Nanobody variants against a bacterial multi-ubiquitin domain protein

A tyrosine in a proline-rich loop near the N terminus is the landmark of this site, which also includes a stretch rich in glutamates. The target is a bacterial multi-ubiquitin domain-containing protein, and the binder is a nanobody.

Target sequence: MSALPNVKPYDPGDKAPKPEKTVTIVINGQQKTVGKQEELTFEEVVTLSGEVPSPGSVGVQYSIQYTRGHGSKPAGTLVEGQSVKVKDGMEFDVTPTNRS

Starting nanobody: QVQLVESGGGLVQPGGSLRLSCAASGFSPLFKSRLRMGWFRQAPGQGLEAVAAILISSGSTYYADSVKGRFTISRDNSKNTLYLQMNSLRAEDTAVYYCAAQSVNYPPHLLNPLYWGQGTLVTVSS

This is the structural model for those sequences.
């Protein structure tokens, strides 16, 4: 995986405001700080993982599994079009499905 | 599944105009509420440059200094289509133009679009 090389920094204007309360989740073994009552979409979890595709890439797919979620859904798979409520200590595994 | 498909590139003379389109599909309702879409370009031998972007929820826009006054980004929400109107084109606008989509959520995800189109070539030449 490489970062988005040669992208010049830019300020697109509006940014999400920092929430009053945050929790810590784990994505691919790394801690991330997010809003306490946020739902994260499939797309946002991929973005936070750093597994983002290169420009011009199409058809890249990802597998997301989570554990330590809320009681009624403590573990599961997050797919495109879905979101999940975050909880302190929630763990996500994000894998590009074509990595082998 | 999310798809972005660009069209409208081609060969044009200096001073001419082109309109690029980006058809978008497959976004979840929650992601759409936080969506920033934009256009990036890459000239031969150069890195990527953010050209223009629009925050879907507010309509707030960004333009690179090199294109201000000449390019206009817009969106038709009923068609899920993003546009870039390019007027007064110059040779230095020659590039592959990419449509891209990213979330505006905490923490901010600047410079890391998750979804990209395949690109459309714009050549400005006599």
């Amino acid at each position: 995986m490489s970062a988005l090389p040669n992208v010049k920094p830019y300020d697109p204007g509006d940014k999400a405001p920092k929430p009053e309360k945050t929790v810590t989740i784990v994505i691919n073994g790394q801690q991330k700080t997010v809003g306490k009552q946020e739902e994260l979409t499939f797309e946002e979890v991929v973005t936070l993982s750093g597994e983002v595709p290169s420009p011009g890439s199409v058809g890249v797919q990802y597998s997301i599994q989570y554990t330590r979620g809320h009681g009624s859904k403590p573990a599961g798979t997050l797919v495109e079009g879905q979101s999940v409520k975050v909880k302190d200590g929630m763990e996500f595994d994000v894998t590009p499905t074509n990595r082998s | 599944q999310v798809q972005l498909v660009e069209s409208g590139g081609g060969l044009v003379q200096p001073g001419g105009s082109l309109r690029l389109s980006c058809a978008a599909s497959g976004f979840s309702p929650l992601f759409k509420s936080r969506l920033r879409m934009g256009w990036f370009r890459q000239a031969p031998g150069q890195g990527l440059e953010a050209v223009a972007a629009i925050l879907i929820s507010s309509g707030s826009t960004y333009y690179a200094d090199s294109v201000k006054g000449r390019f206009t980004i817009s969106r038709d929400n009923s068609k899920n289509t993003l546009y870039l109107q390019m007027n007064s084109l110059r040779a230095e606008d020659t590039a592959v133009y990419y449509c891209a989509a990213q979330s505006v959520n905490y923490p901010p995800h600047l410079l890391n679009p998750l979804y990209w189109g395949q690109g459309t070539l714009v050549t400005v030449s006599s």

All structures here are computer predictions, and each outcome is calculated from the modelled interface rather than measured. Residues are numbered sequentially along each chain, without an antibody numbering scheme. Each round mutates the baseline, meaning the best design so far, which at first is the starting nanobody.

Round 1 changes the binder's tyrosine 62 to asparagine, in CDR2, and computed binding goes down. The tyrosine lies against target Tyr10, Asp11 and Pro12, whereas the variant has no reliable pose. A short amide probably cannot replace the broad surface that a ring offers this loop.

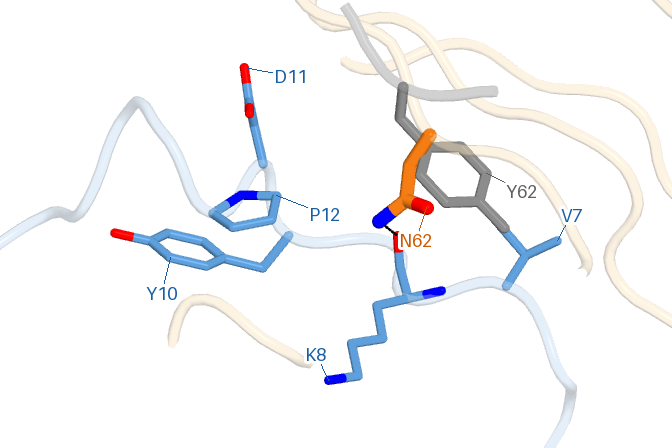
Tyrosine 62 to asparagine near target Tyr10, Asp11 and Pro12, with the old side chain gray, the new one orange and target residues blue. Only one of the repeated predictions is pictured each time, with dashes for its possible hydrogen bonds; the text goes by what most predictions agree on, which may be fewer bonds.

Round 2, serine 60 to glycine in CDR2, is disfavored by the calculation. The serine only grazes target Asp14, and the variant's placement is uncertain, so contacts explain little. Glycine's extra backbone freedom may loosen the loop.

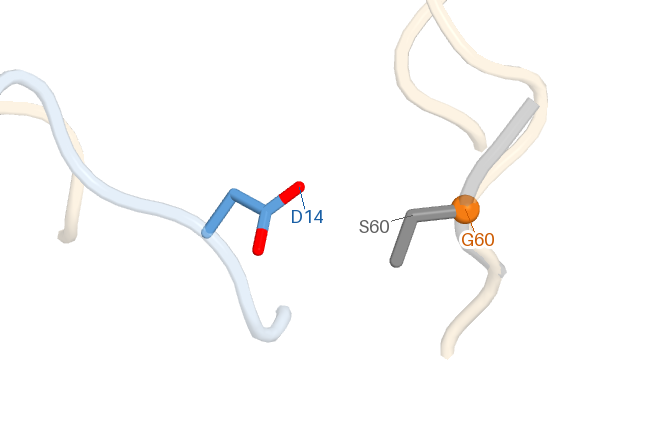
Serine 60 to glycine near target Asp14, with the variant overlaid on the baseline pose.

Round 3 combines leucine 30 to histidine and phenylalanine 31 to histidine in CDR1 with proline 107 to isoleucine in CDR3. Computed binding falls. In the baseline, Leu30 rests on target Glu39 and Thr41 and Phe31 on target Glu43, while Pro107 has no consistent partner. The variant cannot be placed dependably, and either a more polar CDR1 or a less rigid CDR3 could be responsible.

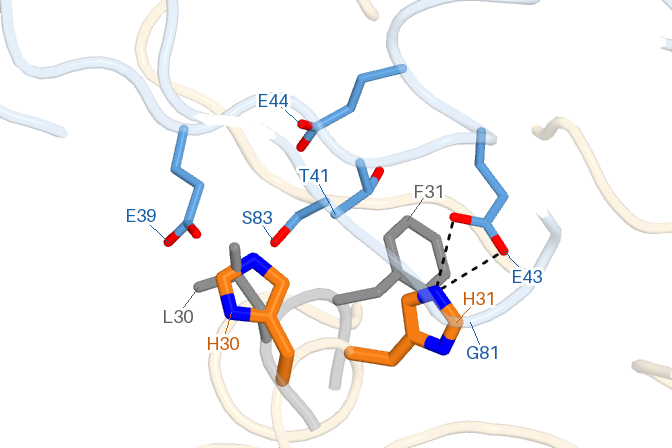
Leucine 30 and phenylalanine 31 to histidine, near target Glu39, Thr41 and Glu43.

Round 4 takes phenylalanine 31 to tryptophan, tyrosine 62 to aspartate and asparagine 105 to glutamine, and the calculation disfavors the set. The original residues touch target Glu43, the Tyr10 loop and Glu44, respectively. With every CDR altered and no trustworthy pose, the loss cannot be assigned to one mutation.

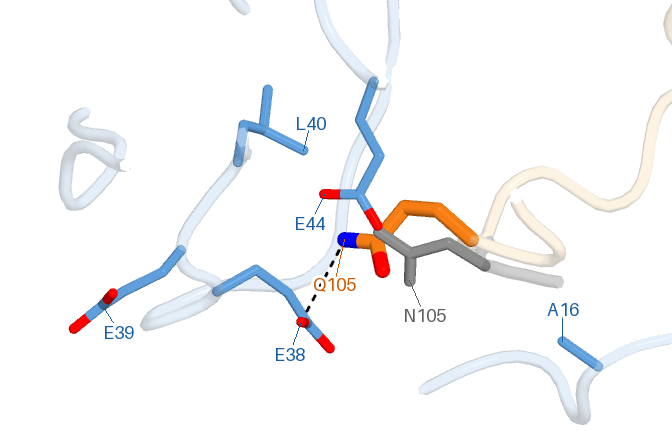
Asparagine 105 to glutamine near target Glu38, Leu40 and Glu44.

In round 5, tyrosine 62 to histidine joins serine 103 to asparagine and leucine 111 to tyrosine. Computed binding goes down. In the baseline's CDR3, Ser103 hydrogen-bonds to target Glu44 and Leu111 meets target Val7. Larger side chains may fit poorly there, or the smaller ring at 62 may cover less, but the new contacts are unresolved.

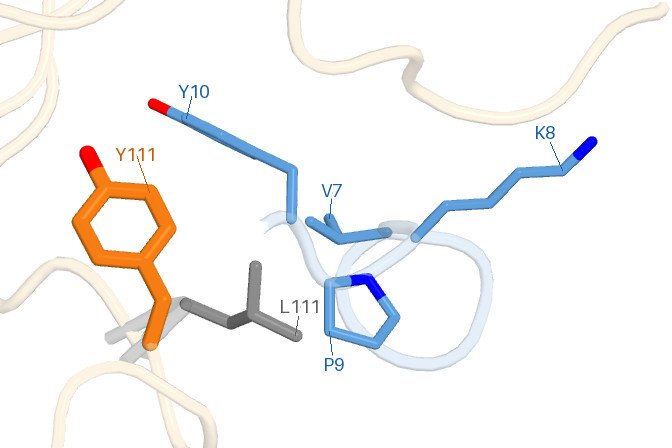
Leucine 111 to tyrosine near target Val7, Lys8, Pro9 and Tyr10.

Round 6 changes tyrosine 115 to serine in CDR3, and computed binding drops sharply. The tyrosine hydrogen-bonds to target Glu43 and Glu80 and leans on Glu43, while the variant finds no clear pose. Serine keeps a hydroxyl but presumably lacks the reach and packing surface of the ring.

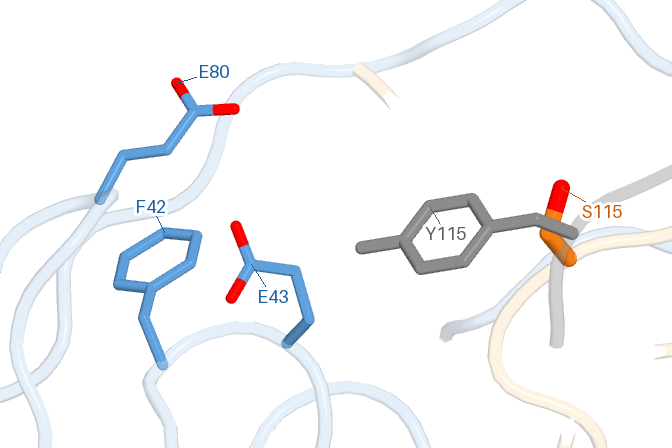
Tyrosine 115 to serine near target Phe42, Glu43 and Glu80.

Round 7, leucine 111 to methionine, leaves computed binding about level. The binder shifts, and the methionine has no steady partner where leucine met target Val7. Binder Arg36 also loses target Pro12, and binder Phe40 and Ala50 lose target Tyr10. The contacts do not explain why this costs so little. The baseline keeps leucine.

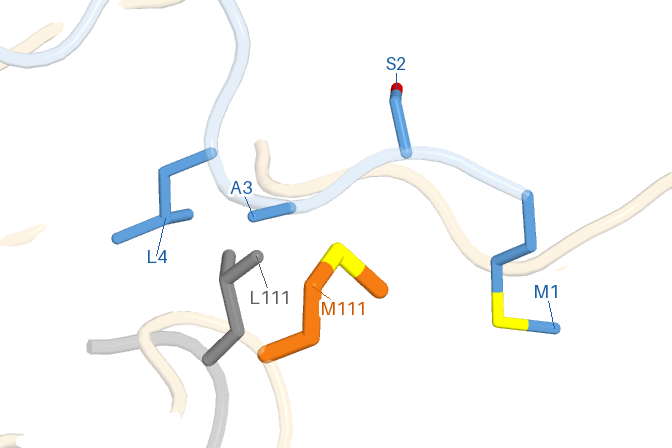
Leucine 111 to methionine near target Met1 through Leu4, with the old binder overlaid on the new pose.

Round 8 changes tyrosine 115 to arginine, which the calculation disfavors. A positive charge looks suited to target Glu43 and Glu80, yet no dependable pose emerges. The shape and hydrogen-bond geometry of tyrosine seem to matter more than opposite charge alone.

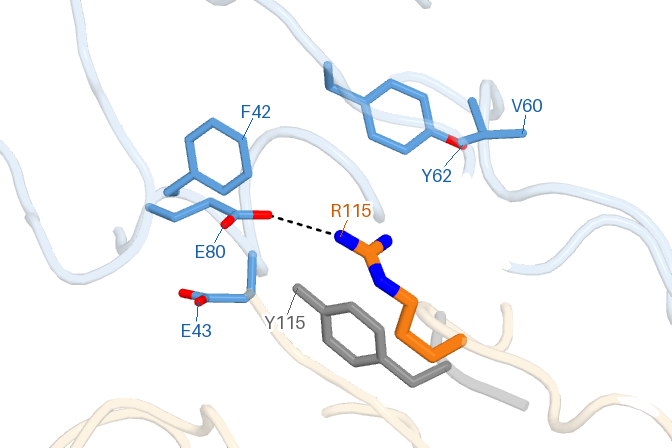
Tyrosine 115 to arginine near target Glu43, Val60 and Glu80.

Round 9 brings serine 28 to leucine, leucine 30 to tryptophan and serine 103 to aspartate. Computed binding declines. Binder Ser28 sits against target Gly81, Leu30 against target Glu39 and Thr41, and Ser103 bonds to target Glu44. The variant's pose is uncertain, but crowding in CDR1 and repulsion between the new aspartate and that glutamate are both plausible.

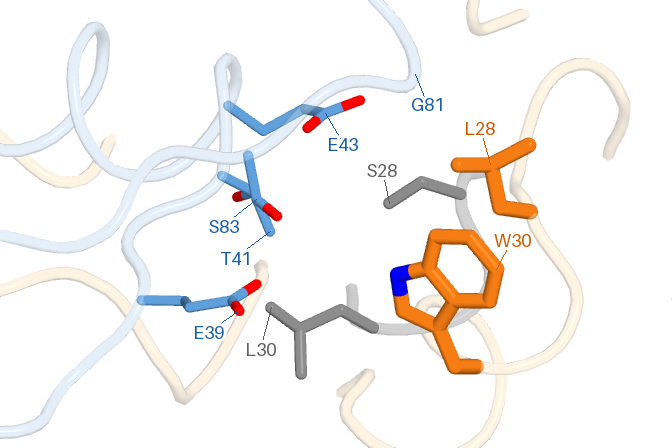
Serine 28 to leucine and leucine 30 to tryptophan, overlaid on the baseline pose near target Glu39, Thr41 and Gly81.

Round 10 changes tyrosine 106 to phenylalanine, leucine 110 to asparagine and leucine 111 to asparagine, all in CDR3, and is disfavored by the calculation. Beforehand, Tyr106 touches target Lys18, Pro19 and Val34, Leu111 touches target Val7, and Leu110 has no regular contact. Lost hydrophobic surface may matter, though there is no reliable new pose to show it.

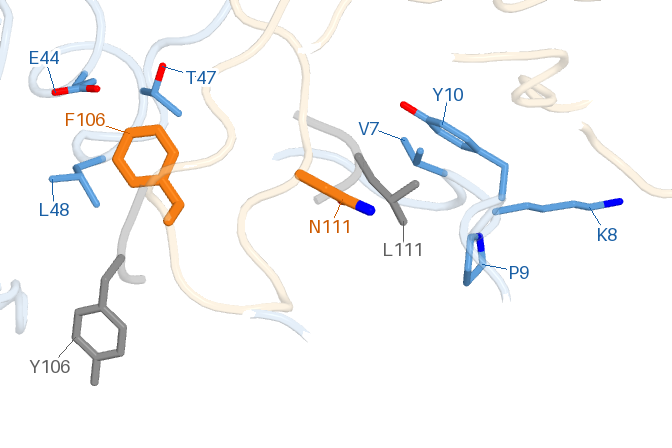
Tyrosine 106 to phenylalanine and leucine 111 to asparagine, with target Val7, Tyr10, Glu44 and Leu48.

With tyrosine 115 to aspartate in round 11, computed binding goes far down. The variant cannot be positioned with confidence. Aspartate removes the ring and the hydrogen-bond donor, and its charge would probably repel target Glu43 and Glu80.

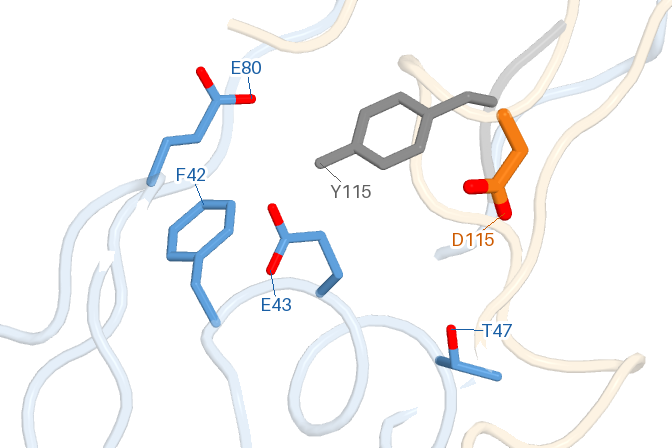
Tyrosine 115 to aspartate, overlaid on the baseline pose near target Glu43 and Glu80.

Round 12 changes leucine 55 to arginine in CDR2, and computed binding goes up. Leucine simply rests against target Asp14, whereas arginine keeps that contact and adds a salt bridge, a likely source of the gain. Elsewhere, binder Ser58 gains a hydrogen bond to the same aspartate and Pro107 reaches target Thr47, while Trp116 loses target Ser54. This variant becomes the baseline.

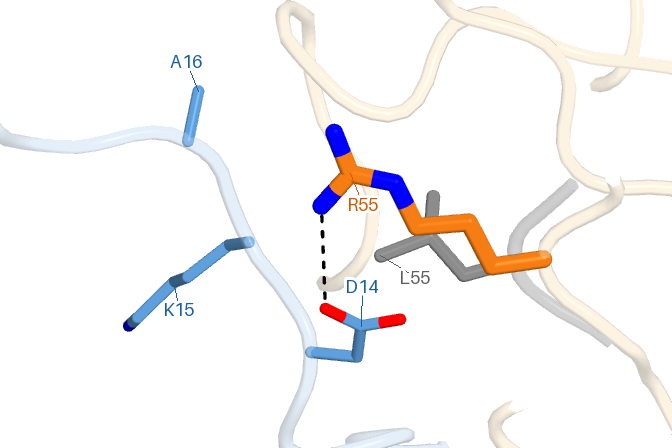
Leucine 55 to arginine near target Asp14, Lys15 and Ala16.

Round 13 combines phenylalanine 31 to arginine, tyrosine 106 to glutamine and leucine 114 to tryptophan. The calculation strongly disfavors it. In this baseline, Tyr106 lies across target Val34, Glu38, Leu40, Glu44 and Leu48, Leu114 meets target Glu43, Pro53 and Tyr62, and Phe31 also touches Glu43. Disturbing these packing sites together may be why no convincing pose remains.

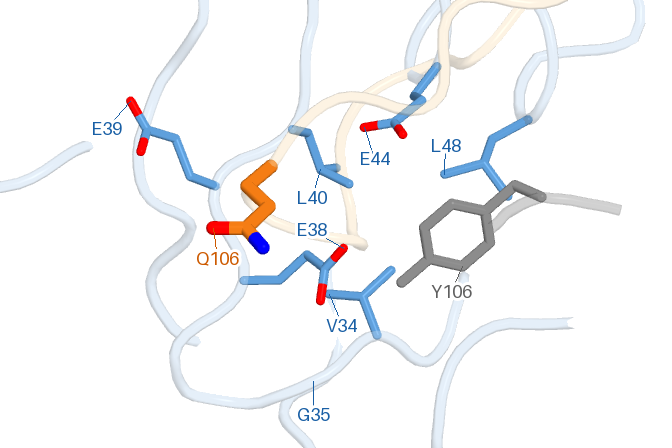
Tyrosine 106 to glutamine, overlaid on the baseline pose near target Val34, Leu40, Glu44 and Leu48.

Round 14 combines arginine 55 to histidine, tyrosine 106 to leucine and leucine 114 to methionine. The calculation favors it, and all three pass into the baseline. His55 stays against target Asp14 without a salt bridge, and binder Arg36 now forms one in place of its hydrogen bond to that residue's backbone. Leu106 settles on target Glu44, Thr47 and Leu48 in the helix, and Met114 touches target Glu43, Val46 and Tyr62.

Binder Leu110 also gains target Leu48, and Trp116 hydrogen-bonds to the backbone of target Pro53. Meanwhile Ser58 loses its bond to target Asp14, and Arg34 loses a salt bridge to target Glu38. Better nonpolar coverage of the helix may outweigh these losses, but no single mutation can take the credit.

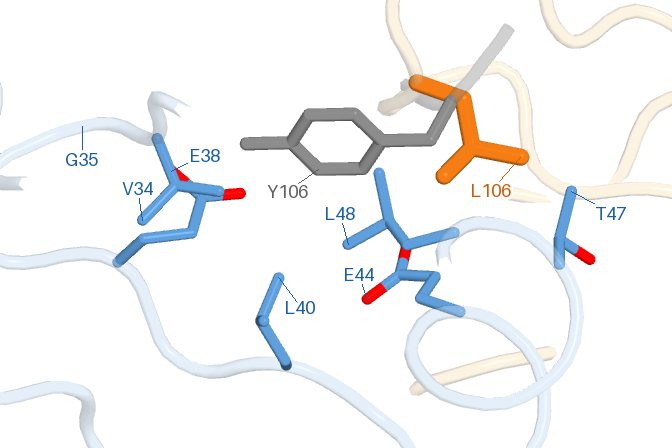
Tyrosine 106 to leucine near target Val34, Glu44, Thr47 and Leu48.

Round 15 takes arginine 36 to tyrosine, leucine 110 to lysine and methionine 114 to leucine, and computed binding falls steeply. The set removes the charge that pairs with target Asp14 and puts a charge where Leu110 covered target Leu48. Either could hurt, as could the change at 114, and without a credible pose they cannot be separated.

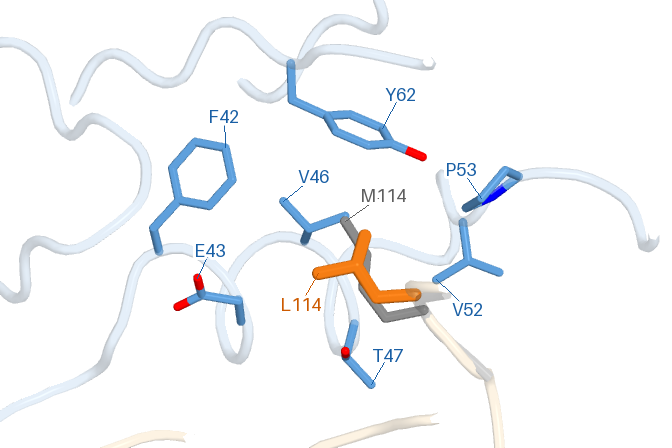
Methionine 114 to leucine near target Glu43, Val46 and Tyr62.

Round 16, methionine 114 to tyrosine, raises computed binding and is carried forward. The ring keeps target Glu43 and Val46 and exchanges target Tyr62 for Pro53. Aromatic rings often stack well on proline, which may explain the preference. Binder Leu48, Leu110 and Tyr115 add packing with target Asn6, Thr47 and Glu80, respectively, while binder Tyr98 and Pro108 lose target Gly56 and Lys15.

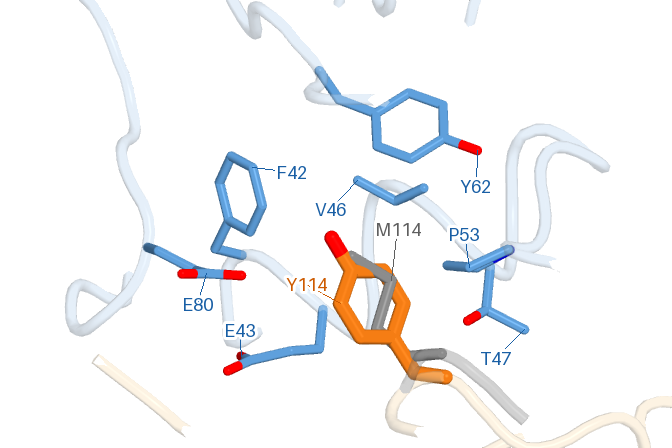
Methionine 114 to tyrosine near target Glu43, Val46, Pro53 and Tyr62.

Round 17 changes leucine 106 to tyrosine, and computed binding goes down. The tyrosine keeps target Leu48 but leaves Glu44 and Thr47 for Val34, Glu38 and Leu40, with a hydrogen bond to the backbone of target Gly35. Binder Leu110 loses target Leu48, and the binder's own Leu48 loses target Asn6. In this background, staying on the helix appears to be worth more than the new hydrogen bond.

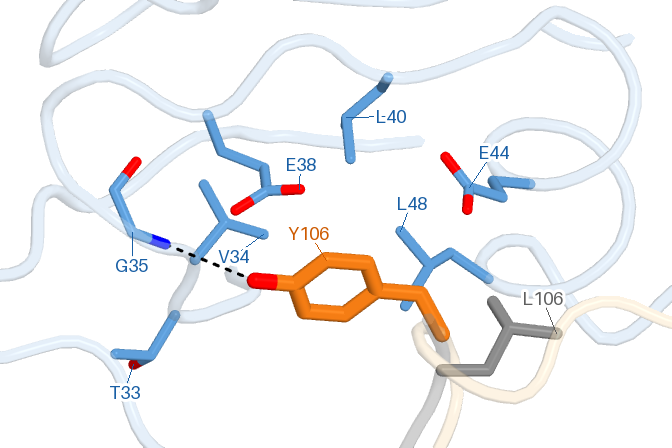
Leucine 106 to tyrosine near target Val34, Gly35, Glu38 and Leu48.

Round 18 brings threonine 61 to leucine, tyrosine 62 to leucine and tyrosine 115 to arginine, a set heavily disfavored by the calculation. The pose moves, and neither leucine holds the target loop that Tyr62 covered and Thr61 brushed. Arg115 forms a salt bridge with target Glu80 and bonds to the backbone of target Val60, but gives up Glu43. New contacts elsewhere apparently do not compensate.

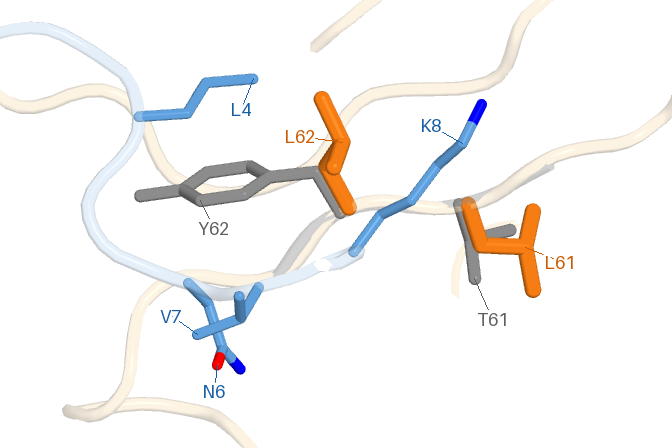
Threonine 61 and tyrosine 62 to leucine near target Leu4, Asn6, Val7 and Lys8, with the old binder overlaid on the new pose.

Round 19 changes valine 104 to asparagine in CDR3, and computed binding drops a long way. Valine only skims target Asp14 and Ala16. In a shifted pose, asparagine instead meets target Glu43 and Glu44 and hydrogen-bonds to Thr47. CDR1 rearranges too, with Phe31 leaving target Glu43 for Thr41 and Gly81. Valine may therefore matter more for shaping its loop than for touching the target.

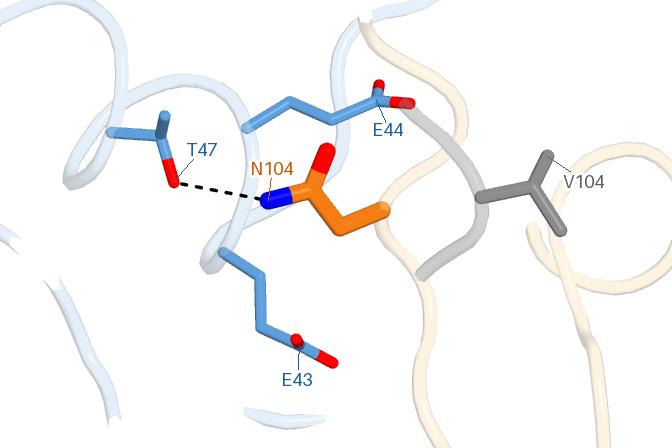
Valine 104 to asparagine near target Glu43, Glu44 and Thr47, with the old binder overlaid on the new pose.

The best design overall comes from round 16. It differs from the start by leucine 55 to histidine, tyrosine 106 to leucine and leucine 114 to tyrosine. Its computed binding is far above that of the start, and its interface is predicted with confidence.

Final nanobody: QVQLVESGGGLVQPGGSLRLSCAASGFSPLFKSRLRMGWFRQAPGQGLEAVAAIHISSGSTYYADSVKGRFTISRDNSKNTLYLQMNSLRAEDTAVYYCAAQSVNLPPHLLNPYYWGQGTLVTVSS

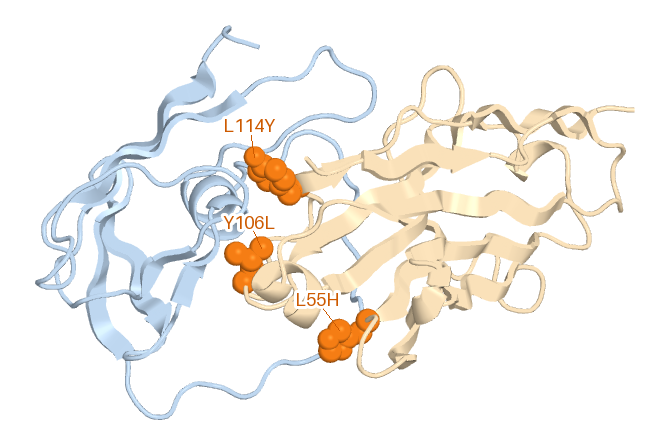
The whole final complex, with the target pale blue, the binder pale orange and the side chains that differ from the start as orange spheres.

The predictions favor a binder that holds both the target's N-terminal loop and its acidic helix. Along the loop, they favor tyrosine at binder position 62, against target Tyr10, Asp11 and Pro12. The binder's framework contributes as well, with Phe40 and Ala50 on target Tyr10, Leu48 pairing backbones with target Asn6 and Lys8, and Trp116 on target Val7 and Pro53, although no round tests these positions. Target Asp14 appears to suit a nearby positive charge, supplied by binder Arg55 in one baseline and by Arg36, alongside His55, in the final design.

Around the helix, the calculation prefers leucine to tyrosine at binder position 106, where it joins Leu110 over target Thr47 and Leu48, and tyrosine to methionine at 114, against target Val46 and Pro53. At 115 it favors tyrosine, bonded to target Glu43 and Glu80, over serine, aspartate and arginine. Binder Arg34 and Ser103 provide polar partners for target Glu44. The predictions argue against giving up the tyrosines at binder positions 62 and 115, placing acidic side chains beside the target's glutamates, and assuming that lightly contacting residues such as binder Ser60 and Val104 are free to change.